# Substitutions in a minibinder against UL16-binding protein 1-like

Target, UL16-binding protein 1-like from Muroidea: MAKAAATWGNLSLIQRLFLLLNCLECLLPTDAASLCYSFTVGKSESGPWRYNVQGQLNKETFLSYDSNNNCHAYGVLGNKLNATKICEKQVDTLKDGVDLFKQQVVKMKEENKTIRDPLILQAMMCCWHGVDGKFNGSWDFDLNGHKMFHVDSITGQWTEVNPGWMKEMWEKNMDVAAFLKMTSNGDCRSWLEEIKSHWEEKLESTASPTVAPDVEKEPSSMAIKPNISALLMILPYSILLWF

Starting binder: MLEKLLEKLEEFAKFIEEEAKKGKVSKSFEEFALMLMEAAKDEGVSPKFVKKFAKRLVRYIMERDGLEENEYLKEVEKFLDSEELEKEIEKYEK

Modelled complex:
């Protein structure tokens, strides 16, 4: 839906403030609104399972979790966000995803003997807020570099990108369906909210040029709490999105 | 698909939030958690997976609302990690 549109040069003060409020939403969420996790799970015929999960904010990798159960921070962004600590909180969920995807790869190989070793499955989860502020989530799956299918986590719709990848086997597995929906709409949303709280410390070209005031570190730990009314409004909304 | 399980998860979340406000600890969450595991089984979802999700949901509620020290929610989280629940889940696994 389009808001009242006007040109900048001939606007009243109120119209300019209205446009600035809309621009503030665009500035705040645009570059940091897309959080993605890329799961890579593979096995050679005689070797152990290998896996890697990479977390990306606006397509920039800032953390990873690997087969050795190690969390790594990447780049200036990973350092700024304290990504090792973020990753450590996420490991249980990321490992569940890895284990589930291992099971699916095994089932695919059992059902279709023409699938060649080595098998490398890639699953990418993304969550973001659109320009209308609405939350979205999706999954994309690849096997050996070939696109398989796309899943819209909001609608639950599976779309075959290329035929022959056994979409129905995946779609009818209730553990898979539950994991994809709950993780994208619950966990990823929660993680995006948490990352947004650290947003002001990030140095980026599109963000407000706020010089390090002590904003993210509360001037008084008890003096800057959200009021209870704001918490109550957030609480019901967030829980509903988890379902 | 998943509708019964998701409805039960929502009911569970609402129930523990209301009980946490009372400031008293009861064990009523135990029966609700078992009903949640039964709903998972009925929908074909592994109860162990749903248990882990419920635990993350409880932790999320605690952290979002600053309730990490709430005794009721701590007991819910402890029960979701307990061997007692694990044994009950194994009865659902054939």
């Amino acid at each position: 839906m389009a808001k009242a549109a006007a040109t900048w040069g001939n606007l009243s003060l109120i119209q300019r403030l209205f446009l600035l409020l809309n621009c503030l939403e665009c500035l705040l969420p645009t570059d940091a609104a897309s959080l993605c996790y890329s799961f890579t799970v593979g096995k050679s015929e005689s070797g152990p399972w290998r896996y890697n999960v990479q977390g990306q904010l606006n397509k920039e990798t800032f953390l990873s979790y690997d087969s050795n159960n190690n969390c790594h921070a990447y780049g200036v962004l990973g350092n700024k966000l304290n990504a090792t600590k973020i990753c450590e909180k996420q490991v249980d969920t990321l490992k569940d995803g890895v284990d589930l995807f291992k099971q699916q790869v095994v089932k695919m190989k059992e059902e279709n003997k023409t699938i060649r070793d080595p098998l490398i499955l890639q699953a990418m989860m993304c969550c973001w807020h659109g320009v209308d502020g609405k939350f979205n989530g999706s999954w994309d799956f690849d096997l050996n570099g070939h696109k398989m299918f796309h899943v819209d986590s909001i609608t639950g719709q599976w779309t075959e990108v290329n035929p022959g990848w056994m979409k129905e086997m995946w779609e009818k597995n209730m553990d898979v369906a539950a994991f994809l929906k709950m993780t994208s709409n619950g966990d990823c949303r929660s993680w995006l909210e948490e990352i947004k709280s650290h947003w002001e410390e990030k140095l980026e070209s599109t963000a407000s040029p706020t010089v390090a005031p002590d904003v993210e570190k509360e001037p008084s730990s008890m003096a800057i709490k959200p009021n209870i009314s704001a918490l109550l409004m957030i609480l019901p909304y967030s829980i509903l999105l988890w379902f | 698909m998943l509708e019964k399980l998701l409805e039960k998860l929502e009911e569970f979340a609402k129930f523990i939030e209301e009980e946490a406000k009372k400031g008293k600890v009861s064990k009523s969450f135990e029966e609700f958690a078992l009903m949640l595991m039964e709903a998972a089984k009925d929908e074909g979802v592994s109860p162990k997976f749903v248990k882990k999700f419920a635990k993350r949901l409880v932790r999320y509620i605690m952290e979002r609302d600053g309730l990490e020290e709430n005794e009721y929610l701590k007991e819910v989280e402890k029960f979701l990690d307990s061997e007692e629940l694990e044994k009950e889940i194994e009865k659902y696994e054939k």

All structures described here, and every gain, loss or neutral effect, were computed rather than measured.

## Helices 1 and 3 of the binder

The first mutant was G44I/K52Y. Binder loop residue G44 grazed target M174 and D175, and K52 in helix 3 formed a salt bridge with target D96. Carrying G44I/K52Y, the binder was predicted to bind far worse than the starting design. No reliable complex emerged. Tyrosine could not have kept the charge pair, and isoleucine may have constrained the loop.

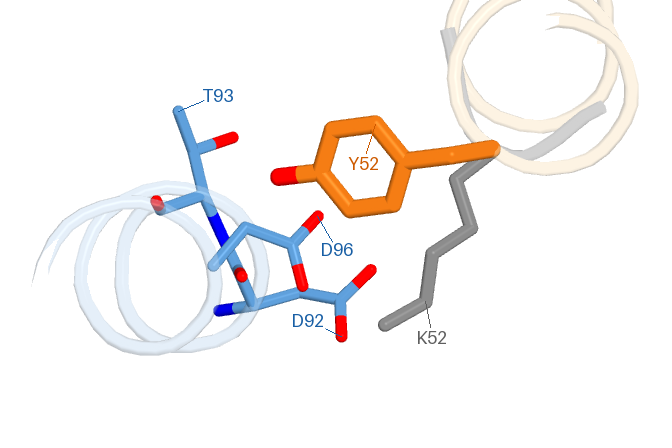
K52Y overlaid on the earlier pose near target D92, T93 and D96, with the old side chain gray, the new one orange and target residues blue. In every panel, a dashed line is a polar contact in that particular model; some don't hold up in repeat predictions, and the text doesn't count them.

In L9K/D65E, L9 of helix 1 had rested on target M182 and F243, while D65 had no persistent contact. Predicted binding after L9K/D65E was greatly reduced. The binder's placement became uncertain, plausibly because lysine brought a charge into a nonpolar patch.

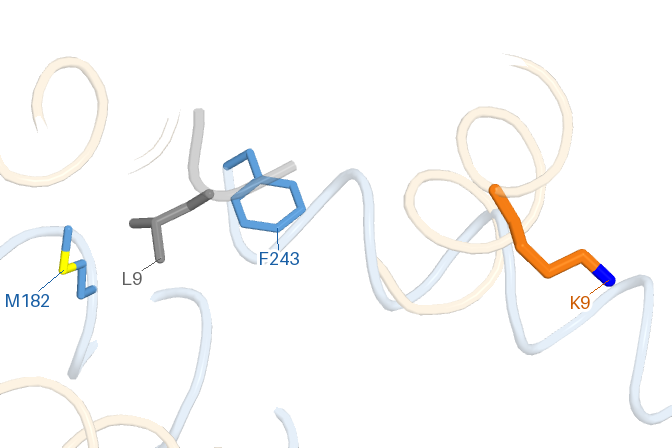
L9K overlaid on the earlier pose, with target M182 and F243.

E10R/Y60M replaced E10, which lay against target L240 and F243, and Y60, which touched S190 and W242 and hydrogen-bonded to E193. For this variant, computed binding improved greatly, and it became the running best. R10 hydrogen-bonded to the backbone of target F243, and M60 lay across G186, D187, S190 and W242. Flexible methionine may have followed the target helix more closely than a rigid ring, though the two substitutions were not separated.

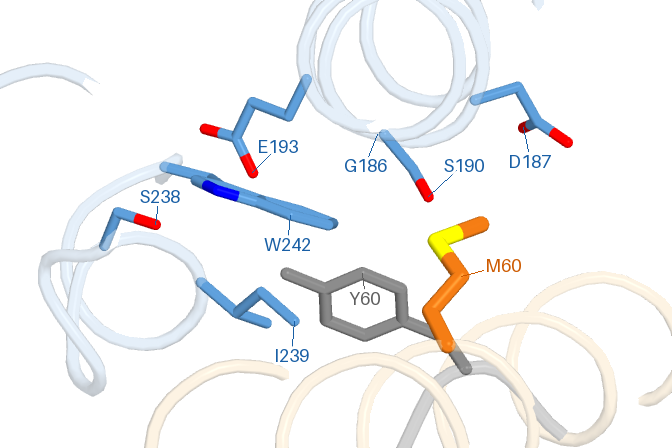
Y60M with target G186, D187, S190, E193 and W242.

R56P/L57E altered neighbors in helix 3. R56 had a hydrogen bond to target T93 and a salt bridge to D187, and L57 contacted I239 and W242. The variant showed a large loss in predicted affinity, with no dependable binding mode. Proline probably disrupted the helix, and glutamate would have suited the hydrophobic contacts poorly.

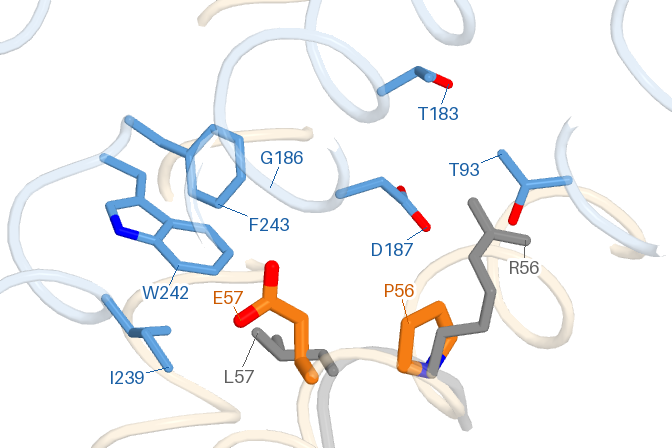
R56P/L57E overlaid on the earlier pose, with target T93, D187, I239 and W242.

A13Y/R56L combined a change at A13, then without a stable contact, with another replacement of the arginine that engaged target T93 and D187. With both in place, the modelled binder fell far short of the running best. Its position was unresolved. Leucine favors helices but could make neither polar interaction, and tyrosine may have been too bulky.

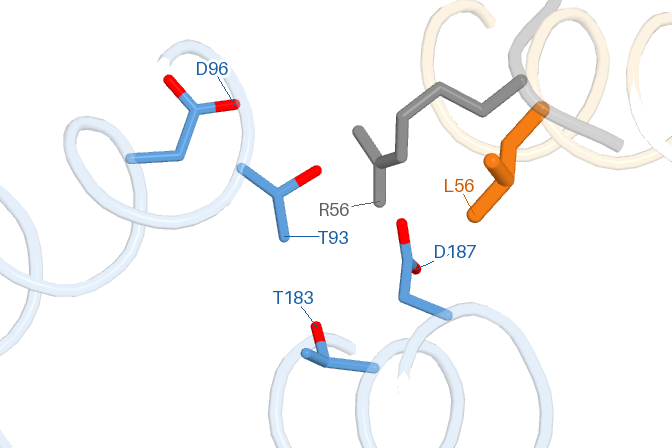
R56L overlaid on the earlier pose, with target T93, D96, T183 and D187.

In E17M/V45F/M60S/R64F, E17 had no lasting contact, V45 touched target M174 and A178, M60 covered G186, D187, S190 and W242, and R64 hydrogen-bonded to the P236 backbone. Predicted binding came out far weaker than for the running best. No credible complex formed. Lost packing at position 60, a lost hydrogen bond at 64 or crowding at 45 could each have contributed.

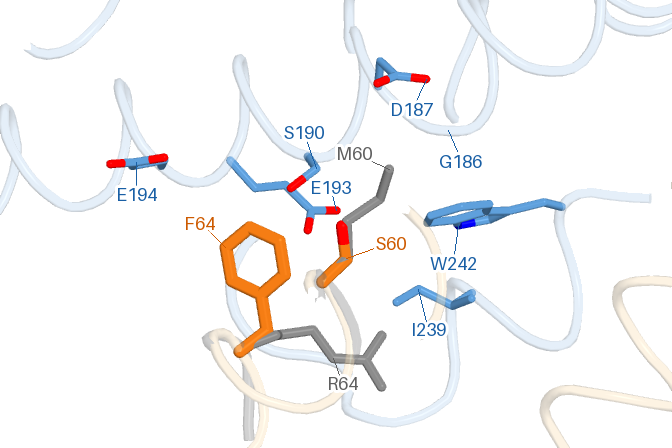
R64F and M60S overlaid on the earlier pose, with target G186, D187, S190 and W242.

R10Y/K52R/L57I/R64V changed the binder residues contacting target F243, D96, I239/W242 and P236, respectively. Carrying these substitutions, the binder was expected to bind far worse than the running best, and it could not be placed reliably. Two changes were conservative, but the others removed arginines that had hydrogen-bonded to target backbone, a possible cause.

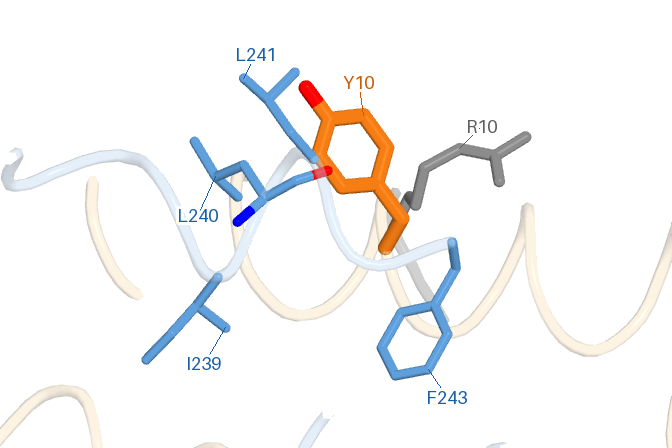
R10Y overlaid on the earlier pose, with target I239, L240, L241 and F243.

## The surface around target A178 and M182

In L6F/E17Q, L6 of helix 1 had touched target K181 and F243, and E17 had no regular partner. Predicted binding after L6F/E17Q improved, making this the running best. F6 rested on target A178, K181 and M182, and binder F53 gained contact with A178 while losing F243. Q17 still had no partner, so fuller coverage by the aromatic ring was the likelier, though unisolated, explanation.

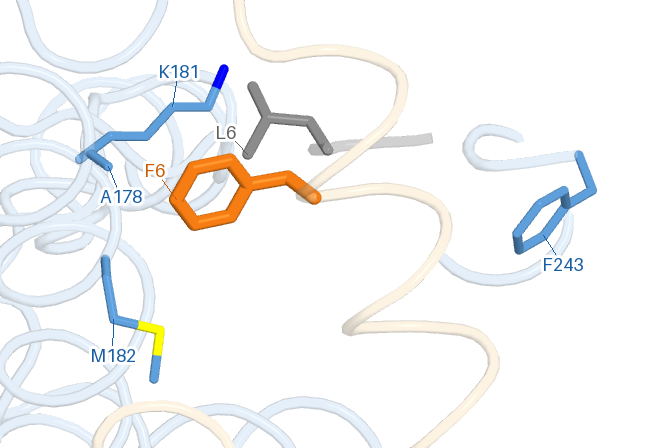
L6F with target A178, K181, M182 and F243.

L2V/S46A/F49Q/F53I affected four contacts with the same region. L2 lay on target M174, A177 and A178, and S46 hydrogen-bonded to D175. F49 touched L100 and D175, and F53 covered A178, F179 and M182. For this variant, computed binding deteriorated sharply, leaving no trustworthy pose. Removing a hydroxyl while shrinking three hydrophobic side chains probably cost too much interface.

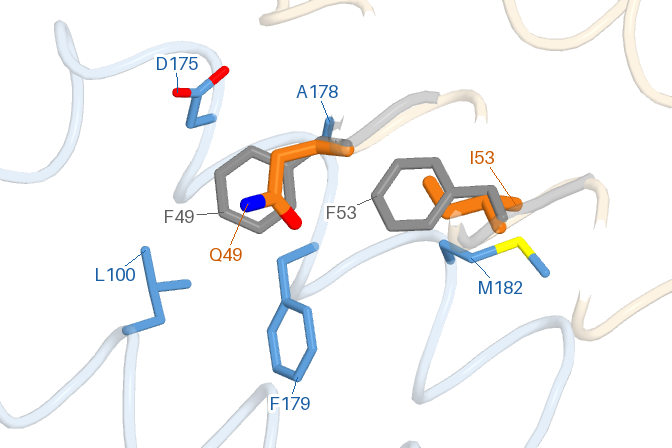
F53I and F49Q overlaid on the earlier pose, with target L100, D175, A178, F179 and M182.

K14E/L57V changed K14, which had no consistent contact, and L57, now resting on target M182. The variant showed essentially no change in predicted affinity and was not carried forward. E14 reached target L240 and binder L9 picked up F243, whereas the shorter V57 only brushed M182 and I239. Small gains and losses may have cancelled.

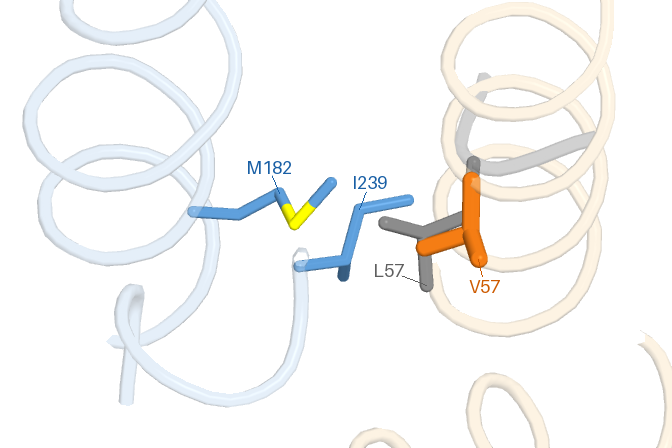
L57V with target M182 and I239.

G44W/M60T replaced the glycine skimming target M174 and D175 and the methionine lying on G186, D187 and S190. With both in place, the binder was predicted to underperform the running best by a wide margin. W44 contacted target M174, but T60 scarcely reached S190. The binder shifted, bringing its S28 and E31 to target R189 and pulling L2 from its patch. Threonine was probably too short, and tryptophan may have displaced the loop.

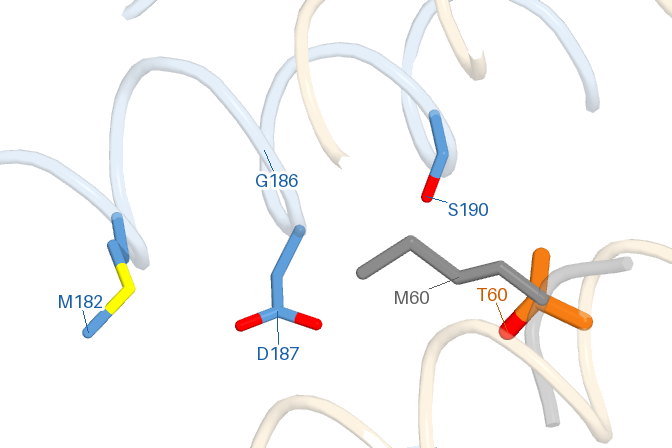
M60T with target M182, G186, D187 and S190.

## The target's C-terminal loop and adjoining helices

In R10E/K14E/F49L/V50T, only F49 had steady contacts in the running best, with target L100 and D175. Computed binding came out stronger, and this mutant became the running best. The restored E10 lay against target I239, L240 and F243 and hydrogen-bonded to the backbone of L241, W242 and F243. E14 hydrogen-bonded to S238 and touched L240, L49 contacted D175 and F179, and T50 had no partner. Binder A13, L57 and I61 also gained contact with target I239.

The glutamates may have steadied the target loop, since carboxylates readily accept hydrogen bonds from backbone amides and hydroxyls. Neither could be credited alone, because E10 had been present at the start and K14E had brought no net gain alongside L57V.

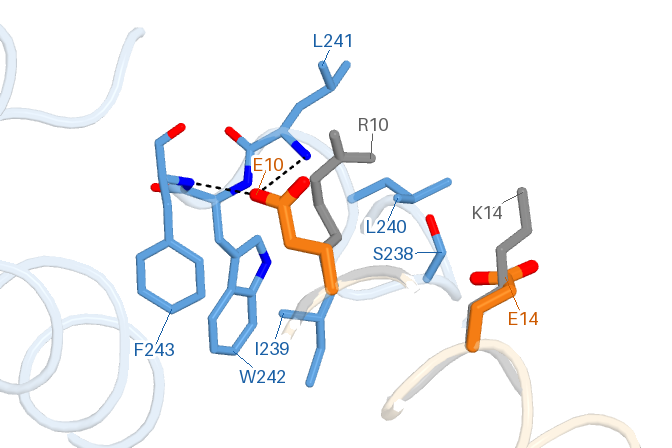
R10E and K14E with target S238 to F243, the old binder overlaid on the new pose.

F6V/L49H replaced F6, which spanned target A178, K181, M182 and F243, and L49, which touched D175 and F179. Carrying F6V/L49H, the binder was predicted to bind far worse than the running best. V6 kept only K181, and H49 hydrogen-bonded to D175 but lost F179. The pose moved and binder E10 lost several loop contacts, suggesting that one new polar bond could not replace the hydrophobic packing.

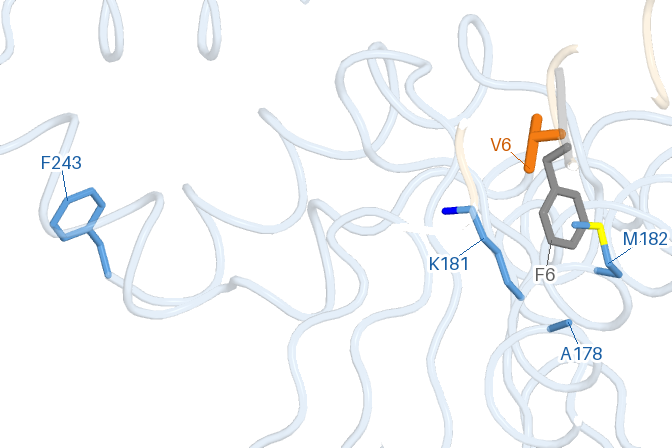
F6V with target A178, K181, M182 and F243.

In L2M/R56K, L2 had covered target M174, A177 and A178. R56 had bridged D96 and D187, hydrogen-bonded to T93 and T183, and leaned on M182. Predicted binding after L2M/R56K was greatly reduced. M2 retained all of leucine's partners, whereas K56 lost D96 and T183, and binder E10 lost I239. Lysine's single amine probably could not serve as many partners as arginine's broad guanidinium group.

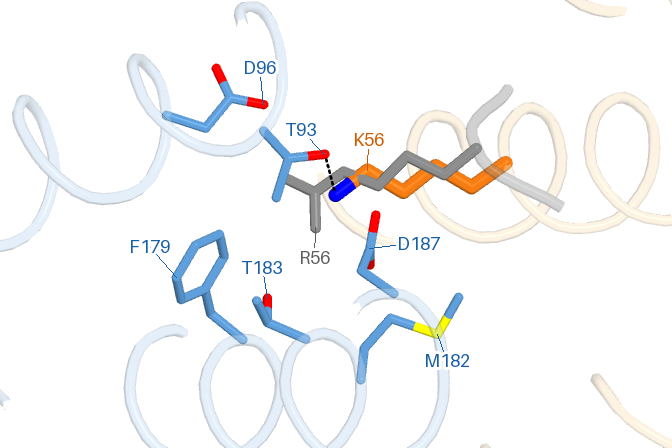
R56K with target T93, D96, M182, T183 and D187.

K21F/E43R involved the periphery, where K21 had no stable contact and E43 of helix 2 just reached target M174. For this variant, modelled binding deteriorated. Neither new residue engaged the target steadily, yet the binder shifted toward target R189 and E193, and its L2 and F6 left A178. Direct contacts did not explain the movement.

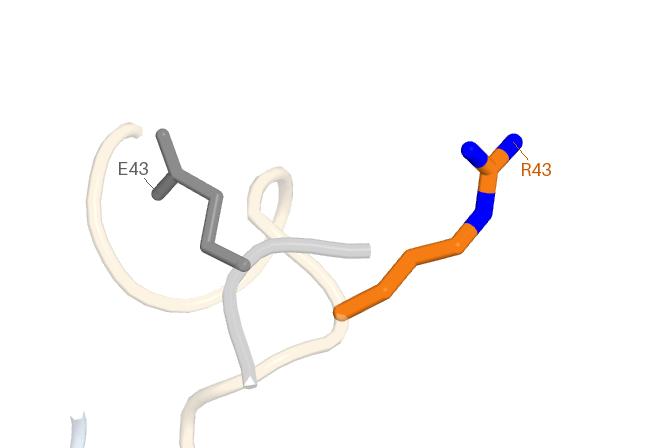
E43R, with no target residue near enough to be drawn.

F6K/M60Y changed the phenylalanine on target A178, K181, M182 and F243 and the methionine on G186, D187, S190 and W242. The variant showed a large loss in predicted affinity. K6 retained only F243, and Y60 only S190 and W242. In the shifted pose, binder E10 lost two hydrogen bonds to the loop backbone. Lysine probably suited the largely nonpolar patch poorly, particularly beside target K181, and tyrosine again covered less of the helix than methionine.

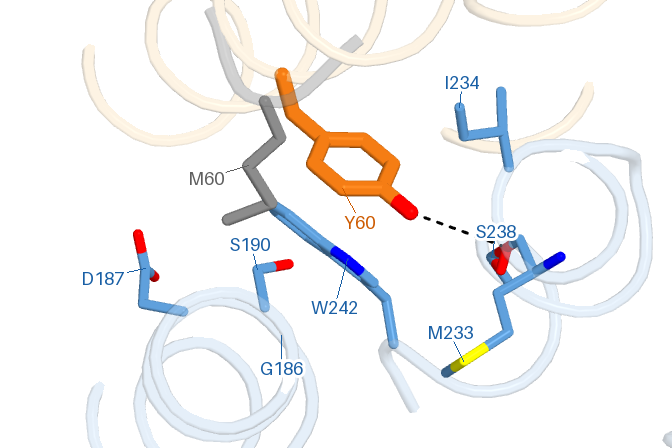
F6K/M60Y viewed at position 60, with target G186, D187, S190 and W242.

In L49R/R64E, L49 had rested on target D175 and F179, while R64 only skirted P236 and Y237. With both substitutions in place, the binder was predicted to fall far below the running best. No convincing complex was obtained. Although arginine could in principle pair with D175, its charge may have been unfavorable beside F179, and the charge reversal at 64 may also have mattered.

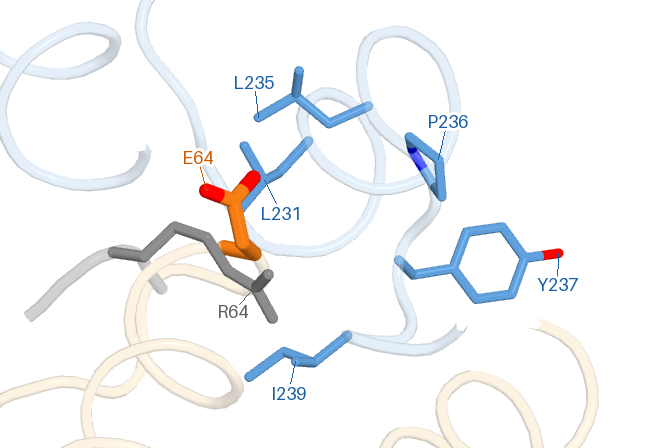
R64E overlaid on the earlier pose, with target L235, P236, Y237 and I239.

K21L/R56H altered K21, which lacked a partner, and R56, which linked target T93, D96, T183 and D187. Computed binding came out far weaker than for the running best, and the binder's orientation was uncertain. Histidine, shorter and mostly neutral, was unlikely to bridge both aspartates.

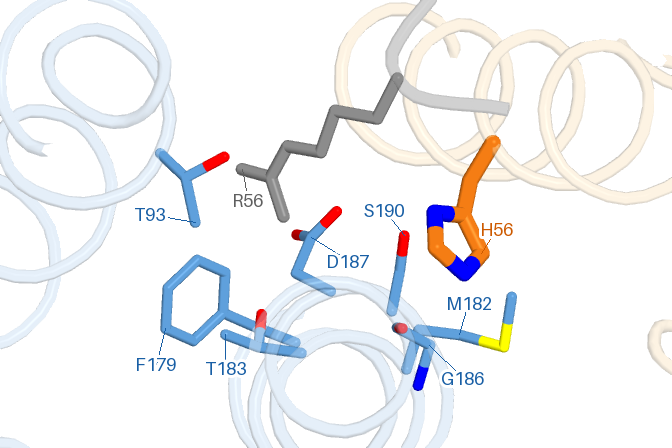
R56H with target T93, T183 and D187.

## What the predictions favor

The best design overall carried L6F/K14E/E17Q/F49L/V50T/Y60M, with position 10 returned to glutamate. It was predicted to bind far better than the starting design, through a confidently modelled interface.

Final binder: MLEKLFEKLEEFAEFIQEEAKKGKVSKSFEEFALMLMEAAKDEGVSPKLTKKFAKRLVRMIMERDGLEENEYLKEVEKFLDSEELEKEIEKYEK

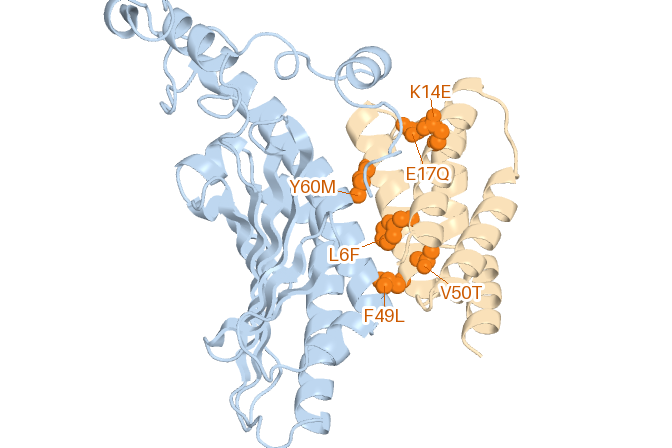
The final complex, with the target pale blue, the binder pale orange and side chains differing from the start as orange spheres.

The predictions favored hydrophobic coverage of the target helix from M174 to M182, supplied by binder L2, F6, V45, L49, F53 and L57, with S46 hydrogen-bonding to target D175. A long, flexible methionine at binder position 60 suited the surface around target G186 and S190. The target's acidic patch favored binder K52 opposite D96 and, above all, R56 between D96 and D187; every mutant replacing that arginine fared far worse. The target's C-terminal loop was best accommodated by glutamates at binder positions 10 and 14, with A13, L57 and I61 around target I239.

The models argued against small or charged residues at binder position 6, polar or charged ones at 9 and 49, short side chains or tyrosine at 60, bulk at 44 and proline within helix 3. Because every mutant combined substitutions, these preferences for individual positions remained inferences.